# Side-chain preferences of a minibinder against a bacterial PemK-like protein

Target, a PemK-like protein from bacteria: MAIVGQIVLFKFPQTNLAIGKLRPALLIKPLINNYDDWLVWMISTKTGQELTGIDEIITPNDQDFKQTGLKSESVFRVSRLAVVSEKILLGKIGEISTERLERIKINLANWILSN

Starting minibinder, 76 residues: DLYMTLKDFLSVYEIFQERFGMRPKLMVFNPNGQVVTYFDDESEIITARTKDAYEHVKTDKNGKEYRARTPLPKGQ

Predicted starting complex, target first:
Amino acid sequence: MAIVGQIVLFKFPQTNLAIGKLRPALLIKPLINNYDDWLVWMISTKTGQELTGIDEIITPNDQDFKQTGLKSESVFRVSRLAVVSEKILLGKIGEISTERLERIKINLANWILSN
Amino acid sequence: DLYMTLKDFLSVYEIFQERFGMRPKLMVFNPNGQVVTYFDDESEIITARTKDAYEHVKTDKNGKEYRARTPLPKGQ
Repeated sequence: MAIVGQIVLFKFPQTNLAIGKLRPALLIKPLINNYDDWLVWMISTKTGQELTGIDEIITPNDQDFKQTGLKSESVFRVSRLAVVSEKILLGKIGEISTERLERIKINLANWILSN
Repeated sequence: DLYMTLKDFLSVYEIFQERFGMRPKLMVFNPNGQVVTYFDDESEIITARTKDAYEHVKTDKNGKEYRARTPLPKGQ
């Protein structure tokens, strides 16, 4: 059962935008309808160009890193939001801490409210 | 400028689900700030915002474009 704050894998379709491969993503919010669709943030291991106070970095030294199932330093990119049908989710690999989830939610809300 | 916002992103999702009866499998932003929506039949539609509408473009295997326009939500 998919729950906000979980880190899941999904297979990005092979398209003219990118070659399909497994992508980790953070579950942010179920969409308001009768479907099993999710707003997610895609996760990357390519660091740099992070938006300070908006993007979130997790490193192996962070207390919640081990529980996330991520293998290395990673970035939760707020600017890389996606909608994903639950039917293409392959499974949960972990979850972030409650503290990190709250920080991410606040930073996203502030980003939406800013110009 | 006509870059799509998060509100536009969610509005396009609702348009496909509610108005067109089409279920998105995946929606993402492309580098141009447009929304790309992928469907179960492997088709894709690119949505851009103009000053007064969303413009949705699907291109078939022969290169023919199919276009539809939908009004912007109130207050955008």

The site centres on a target strand whose Val83 and Ser85 form backbone hydrogen bonds with the binder's first strand. That binder strand also lies against a target loop carrying Phe12 and Pro13, while the binder's first helix runs from target Ile112 past Leu31 to Tyr35 and Asp37. Target Asp37 and Lys87 bring opposite charges to the site.

All structures and outcomes here come from computation, not from experiment. Each design is made from, and compared with, the best one so far, called the incumbent. Mutated residues always belong to the binder.

## The paired strand and its surroundings

With tryptophan in place of Leu26, the target is predicted to be engaged less well than by the incumbent, here the starting design. Leu26, on the first strand, rests against target Phe12 and Pro13. The variant cannot be placed reliably on the target, so it is only an inference that the indole ring is too bulky for this space.

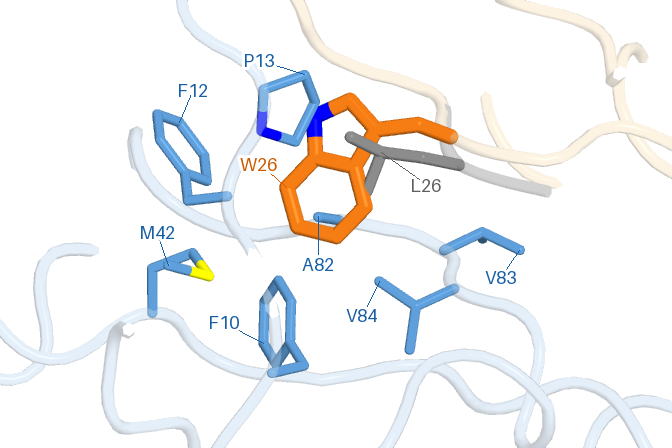
Tryptophan (orange) in place of Leu26 (gray), with target residues including Phe12, Pro13 and Met42 in blue. Dashes in these pictures mark polar contacts in a single prediction; only those that persist from model to model count as bonds in the text.

Should the binder carry valine in place of Leu6 and glutamate in place of Arg23, recognition of the target is expected to deteriorate. Leu6, in the first helix, touches target Ile112. Arg23, in the following loop, lies against target Tyr35 and forms a salt bridge with Asp37, although it is also near the like charge of Lys87. No dependable pose emerges for the variant. Valine may fall short of Ile112 and glutamate may repel Asp37, but the effects cannot be separated.

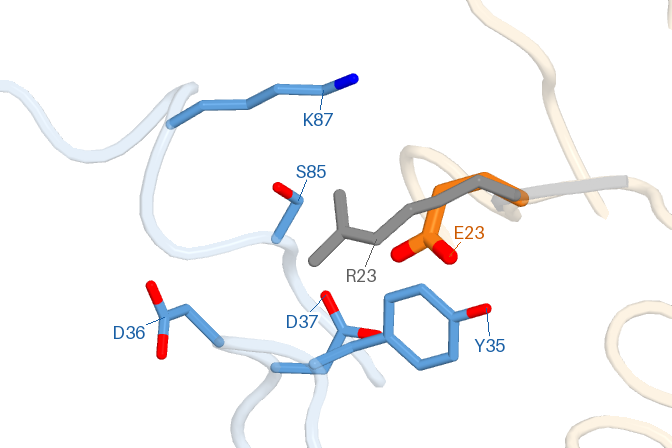
Glutamate in place of Arg23, with target Tyr35, Asp37 and Lys87.

For the design with tyrosine in place of Lys25 and threonine in place of Tyr38, predicted affinity falls relative to the incumbent. Lys25, on the first strand, contacts target Pro13 and Ile88 and pairs through its backbone with Ser85. Tyr38, on the second strand, reaches target Thr15. The variant's binding mode is uncertain, and either crowding at position 25 or the loss of a ring at 38 could be responsible.

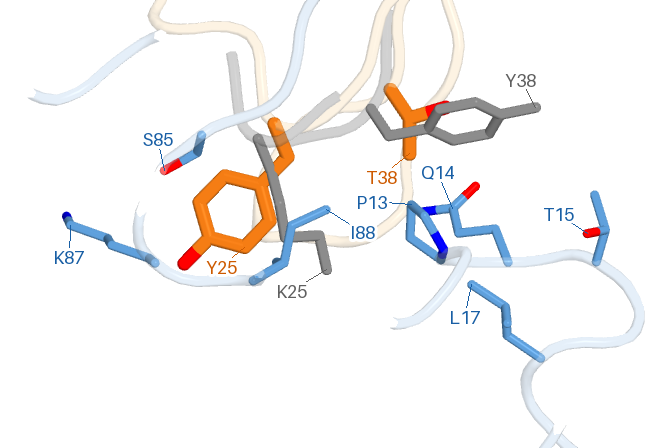
Tyrosine in place of Lys25 and threonine in place of Tyr38, with target Pro13, Thr15, Ser85 and Ile88.

Once glutamine stands in place of Leu26, the modelled interaction is undermined. The new contacts cannot be assigned with confidence, but an amide is a poor partner for the nonpolar rings of target Phe12 and Pro13. Since glutamine is close to leucine in size, this result and that for tryptophan suggest that both polarity and shape matter here. The starting design remains the incumbent.

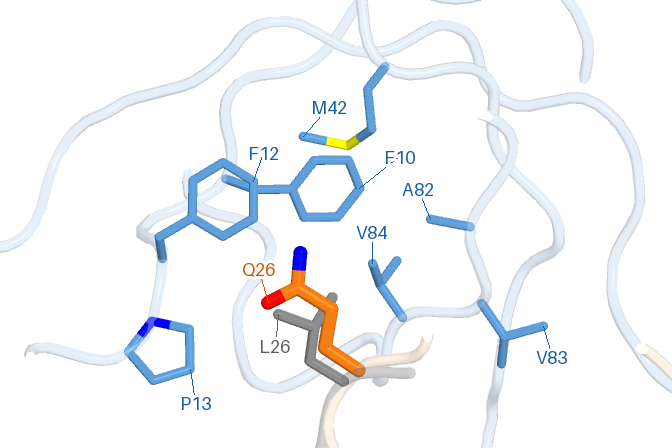
Glutamine in place of Leu26, with target Phe10, Phe12, Pro13 and Met42.

## Around target Asp37, Lys87 and Thr15

The design with arginine in place of Gln17 is evaluated, and the computed verdict is beneficial. Gln17, in the first helix, leans on target Tyr35 and hydrogen-bonds to Asp37. Arginine keeps the ring contact and meets the carboxylate with a salt bridge, a plausible source of the gain. Binder Arg23 gives up both of these target residues, while binder Glu18 now lies against and hydrogen-bonds to Tyr35, and Leu6 reaches target Trp111. Arg17 is carried forward.

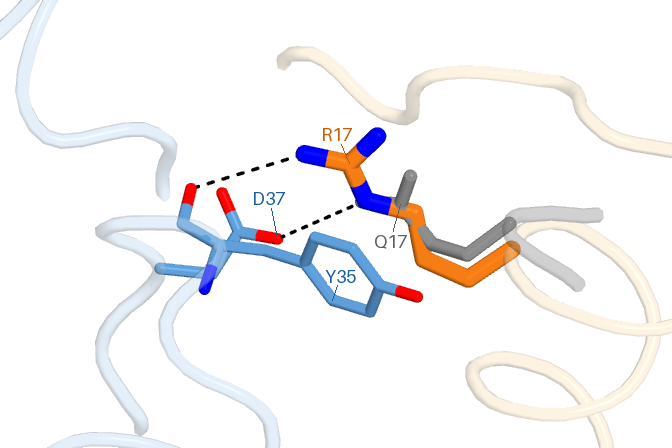
Arginine in place of Gln17, with target Tyr35 and Asp37.

With leucine in place of Lys25, the target is predicted to be engaged better than by the incumbent. The backbone bond to target Ser85 and the contact with Ile88 persist, and leucine adds packing against Lys87. A nonpolar side chain probably suits the aliphatic stem of that lysine better than another positive residue does. This design becomes the incumbent.

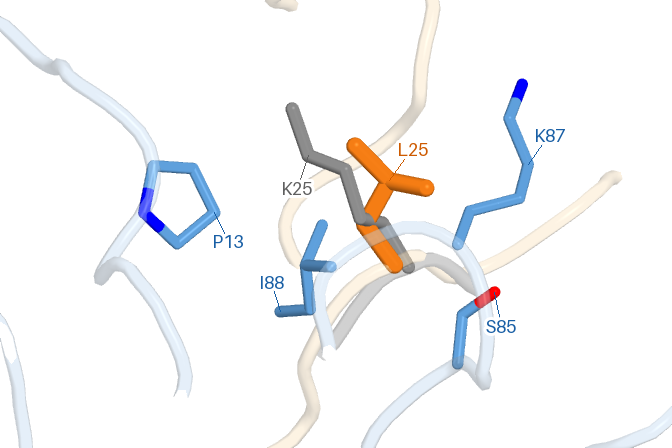
Leucine in place of Lys25, with target Pro13, Ser85, Lys87 and Ile88.

Should arginine be put in place of Glu44, recognition is expected to continue essentially unaltered. Glu44, on the third strand, only grazes target Thr15 and Asn16, and arginine finds no lasting partner, consistent with a peripheral position. Elsewhere, binder Arg23 and Phe29 gain contact with target Lys87 and Leu81, respectively, while Leu6 loses target Trp111. The mutation is not kept.

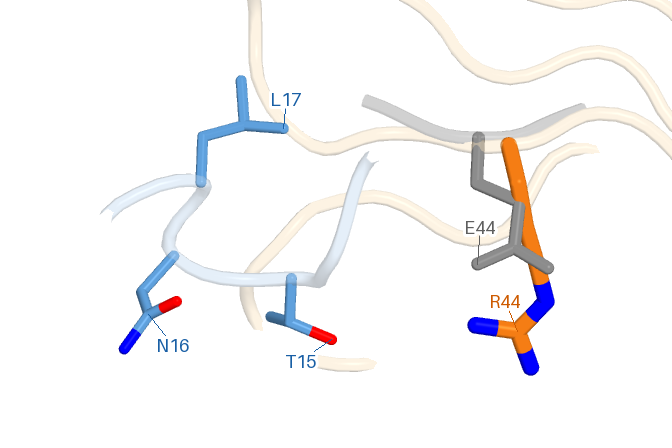
Arginine in place of Glu44, with target Thr15, Asn16 and Leu17.

## The nonpolar surface around target Val83

For the design with arginine in place of Tyr13, predicted affinity falls. Tyr13, in the first helix, covers target Leu31, Asp37 and Val83 and hydrogen-bonds to Asp37. Arginine forms a salt bridge with Asp37, bonds to the backbone of target Ile32 and touches Tyr35, but leaves Val83. Neighbouring helix residues gain contacts, including a salt bridge from Arg17 to target Asp36, whereas Leu6 and Glu18 lose their packing against target Trp111 and Tyr35. The added polar bonds apparently do not compensate for an aromatic ring over nonpolar surface, and Tyr13 stays.

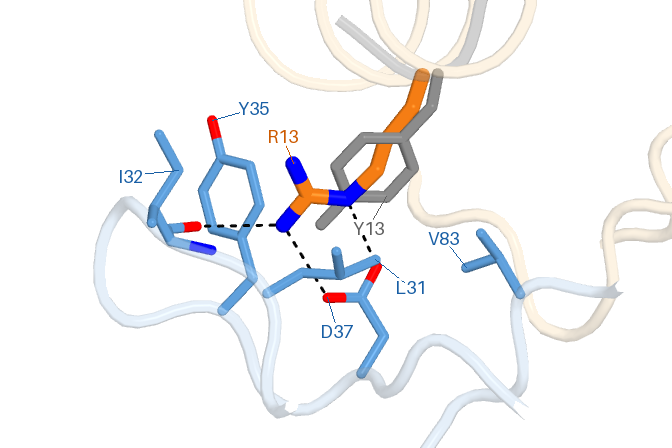
Arginine in place of Tyr13, with target Leu31, Ile32, Tyr35, Asp37 and Val83.

Once the binder has methionine in place of Phe9 and tyrosine in place of Phe29, the modelled interaction is strengthened. In the first helix, Met9 covers target Ala82 and Val83 as phenylalanine does. On the first strand, Phe29 merely brushes target Ser79, Arg80 and Leu81, whereas tyrosine settles against Ser79. Binder Leu6 also gains target Leu39. Methionine's flexibility or tyrosine's more polar tip may improve the fit, but neither is tested alone. Both are carried forward.

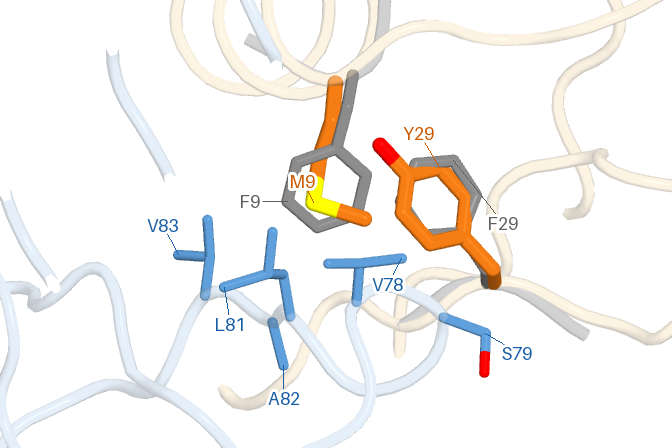
Methionine in place of Phe9 and tyrosine in place of Phe29, with target Ser79, Leu81, Ala82 and Val83.

The design with tyrosine in place of Leu25 and aspartate in place of Leu26 receives a strongly detrimental computed verdict. In the incumbent, Leu25 contacts target Pro13, Lys87 and Ile88, and Leu26 contacts Phe10, Phe12 and Pro13. The variant has no trustworthy pose. Burying a charge among those rings is likely to be costly, although Tyr25 may also contribute. Both leucines stay.

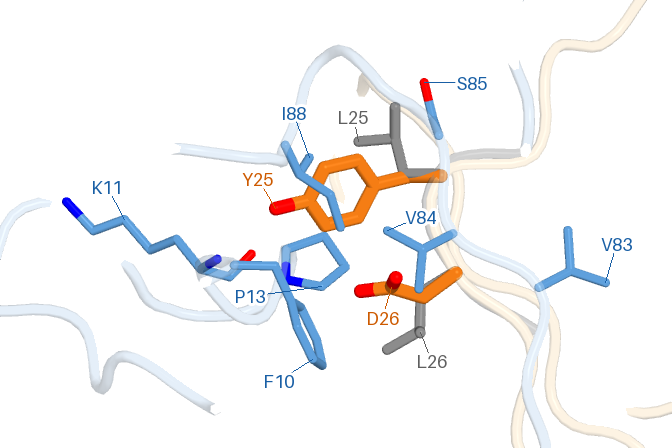
Tyrosine in place of Leu25 and aspartate in place of Leu26, laid onto the earlier design's pose, with target Phe10, Pro13, Ser85 and Ile88.

## The first helix and its flanking loops

With lysine in place of Tyr3 and alanine in place of Arg23, the target is predicted to be engaged better than by the incumbent. Both positions lie in loops, and position 3 has no stable target contact before or after. Arg23, no longer paired with target Asp37, sits against the positive Lys87, and alanine withdraws from that contact. Relief of repulsion is a reasonable explanation, though the mutations are not separated. Both enter the incumbent.

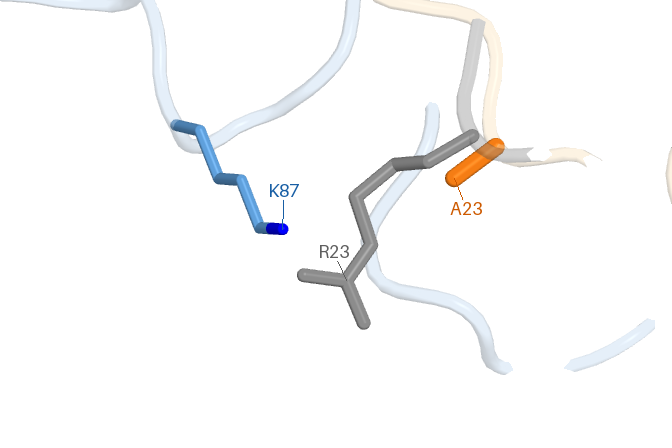
Alanine in place of Arg23, with target Lys87.

Should histidine be put in place of Glu18, predicted recognition continues much as before. Glu18, in the first helix, lies against and hydrogen-bonds to target Tyr35, which histidine scarcely reaches. Binder Leu10 and Leu25 also lose contact with target Leu31 and Pro13, respectively. These interactions seem to contribute little, and the incumbent stands.

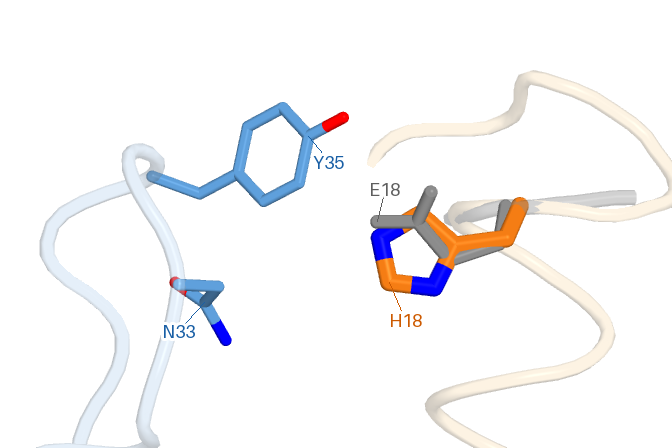
Histidine in place of Glu18, with target Asn33 and Tyr35.

For the design with serine in place of Glu14, predicted affinity falls sharply. Neither side chain holds a steady contact with the target, yet the binder shifts: Leu6 leaves target Trp111 and Ile112, and Lys7 leaves Ile112. Direct contacts at position 14 do not explain this. Serine's lower helix propensity may unsettle the first helix, and Glu14 is retained.

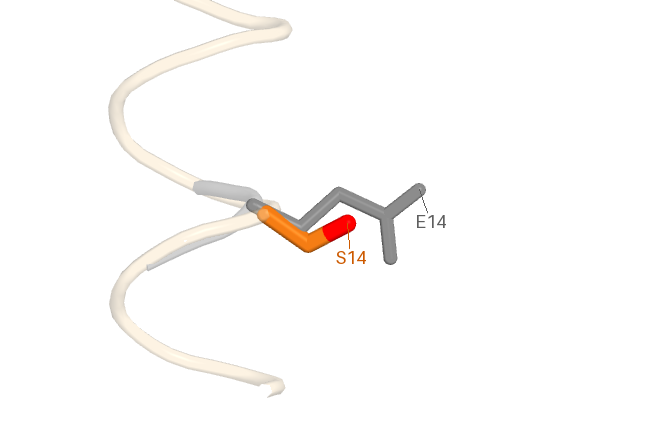
Serine in place of Glu14, with the old binder laid onto the new pose and no target residue near enough to draw.

Once aspartate stands in place of Pro24, the modelled interaction is severely undermined. Pro24, in the loop just before the first strand, makes only glancing contact with target Asp37 and Ser85. Aspartate lies against Ser85 and Lys87, but binder Lys7 loses target Ile112, Leu25 loses Pro13, and Glu18 loses its hydrogen bond to Tyr35. Such scattered losses suggest that proline's rigidity helps align helix and strand. Pro24 stays.

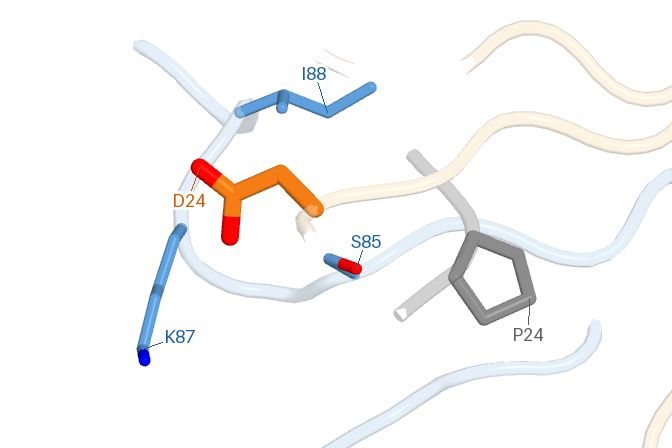
Aspartate in place of Pro24, with the old binder laid onto the new pose beside target Ser85, Lys87 and Ile88.

## The target loops at Phe12, Tyr35 and Ser79

The design with valine in place of Glu18 and glutamine in place of Tyr38 is computed to be strongly detrimental. In the incumbent, Glu18 engages target Tyr35, and Tyr38 spreads over target Phe12, Pro13 and Gln14. The variant cannot be positioned with confidence. The tolerance of histidine at 18 hints that losing the Tyr38 ring matters, but valine is poorly suited to helices and could also be responsible. Neither mutation is kept.

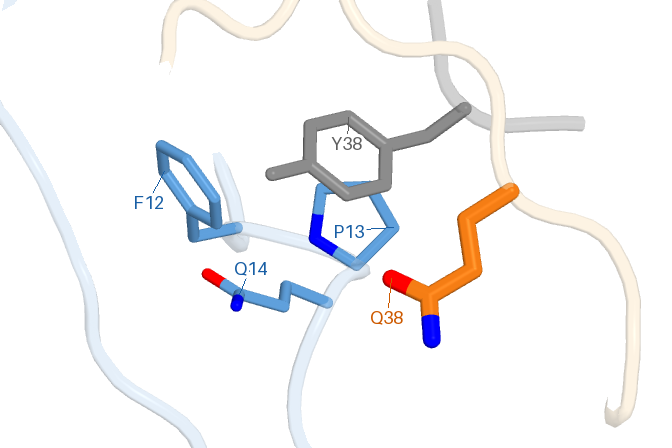
Glutamine in place of Tyr38, laid onto the earlier design's pose, with target Phe12, Pro13 and Gln14.

With glutamate in place of Tyr29, the target is predicted to be engaged less well than by the incumbent. Tyrosine rests on target Ser79, whereas glutamate hardly meets it. A broad ring probably covers this loop better than a smaller, charged side chain that prefers water, and Tyr29 is retained.

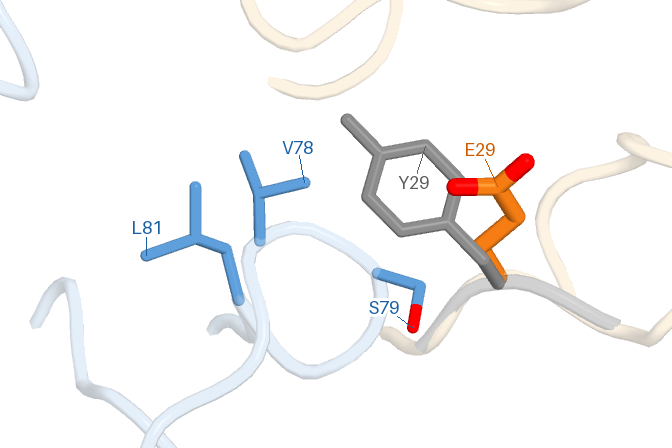
Glutamate in place of Tyr29, with target Val78, Ser79 and Leu81.

Should aspartate be put in place of Glu18, recognition is expected to remain about the same. The shorter acid loses the hydrogen bond to target Tyr35 and only skims its ring. As with histidine, that bond appears dispensable, and the incumbent is unchanged.

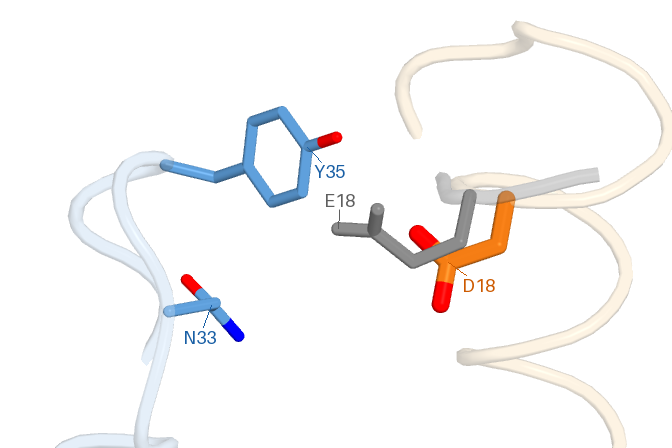
Aspartate in place of Glu18, with target Asn33 and Tyr35.

## The interface as a whole

The best design overall is: DLKMTLKDMLSVYEIFRERFGMAPLLMVYNPNGQVVTYFDDESEIITARTKDAYEHVKTDKNGKEYRARTPLPKGQ

It carries Lys3, Met9, Arg17, Ala23, Leu25 and Tyr29. It ranks far above the starting design in the predictions, and its interface is modelled with confidence.

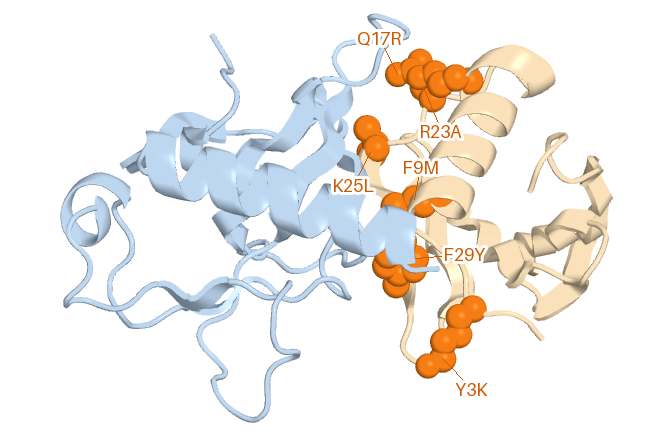
The whole final complex, with the target pale blue, the binder pale orange and side chains that differ from the start as orange spheres.

The predictions favor a binder strand that pairs with target Val83 and Ser85 through Met27 and Leu25, with medium-sized nonpolar side chains at 25 and 26 facing target Ile88, Phe12 and Pro13. Along the helix, they favor an aromatic ring with a hydroxyl at 13 and a positive charge at 17, both directed at target Asp37. Nonpolar Leu6 and Met9 cover the surfaces around target Ile112 and Val83, and tyrosines at 29 and 38 cover the flanking target loops. Position 18 tolerates histidine or aspartate, and 44 tolerates arginine.

The predictions disfavor polar or oversized residues at 26, arginine at 13, glutamate at 29 and, more tentatively, a positive charge beside target Lys87. They also favor keeping binder Glu14 and Pro24, which touch the target little or not at all but may hold the contacting residues in position.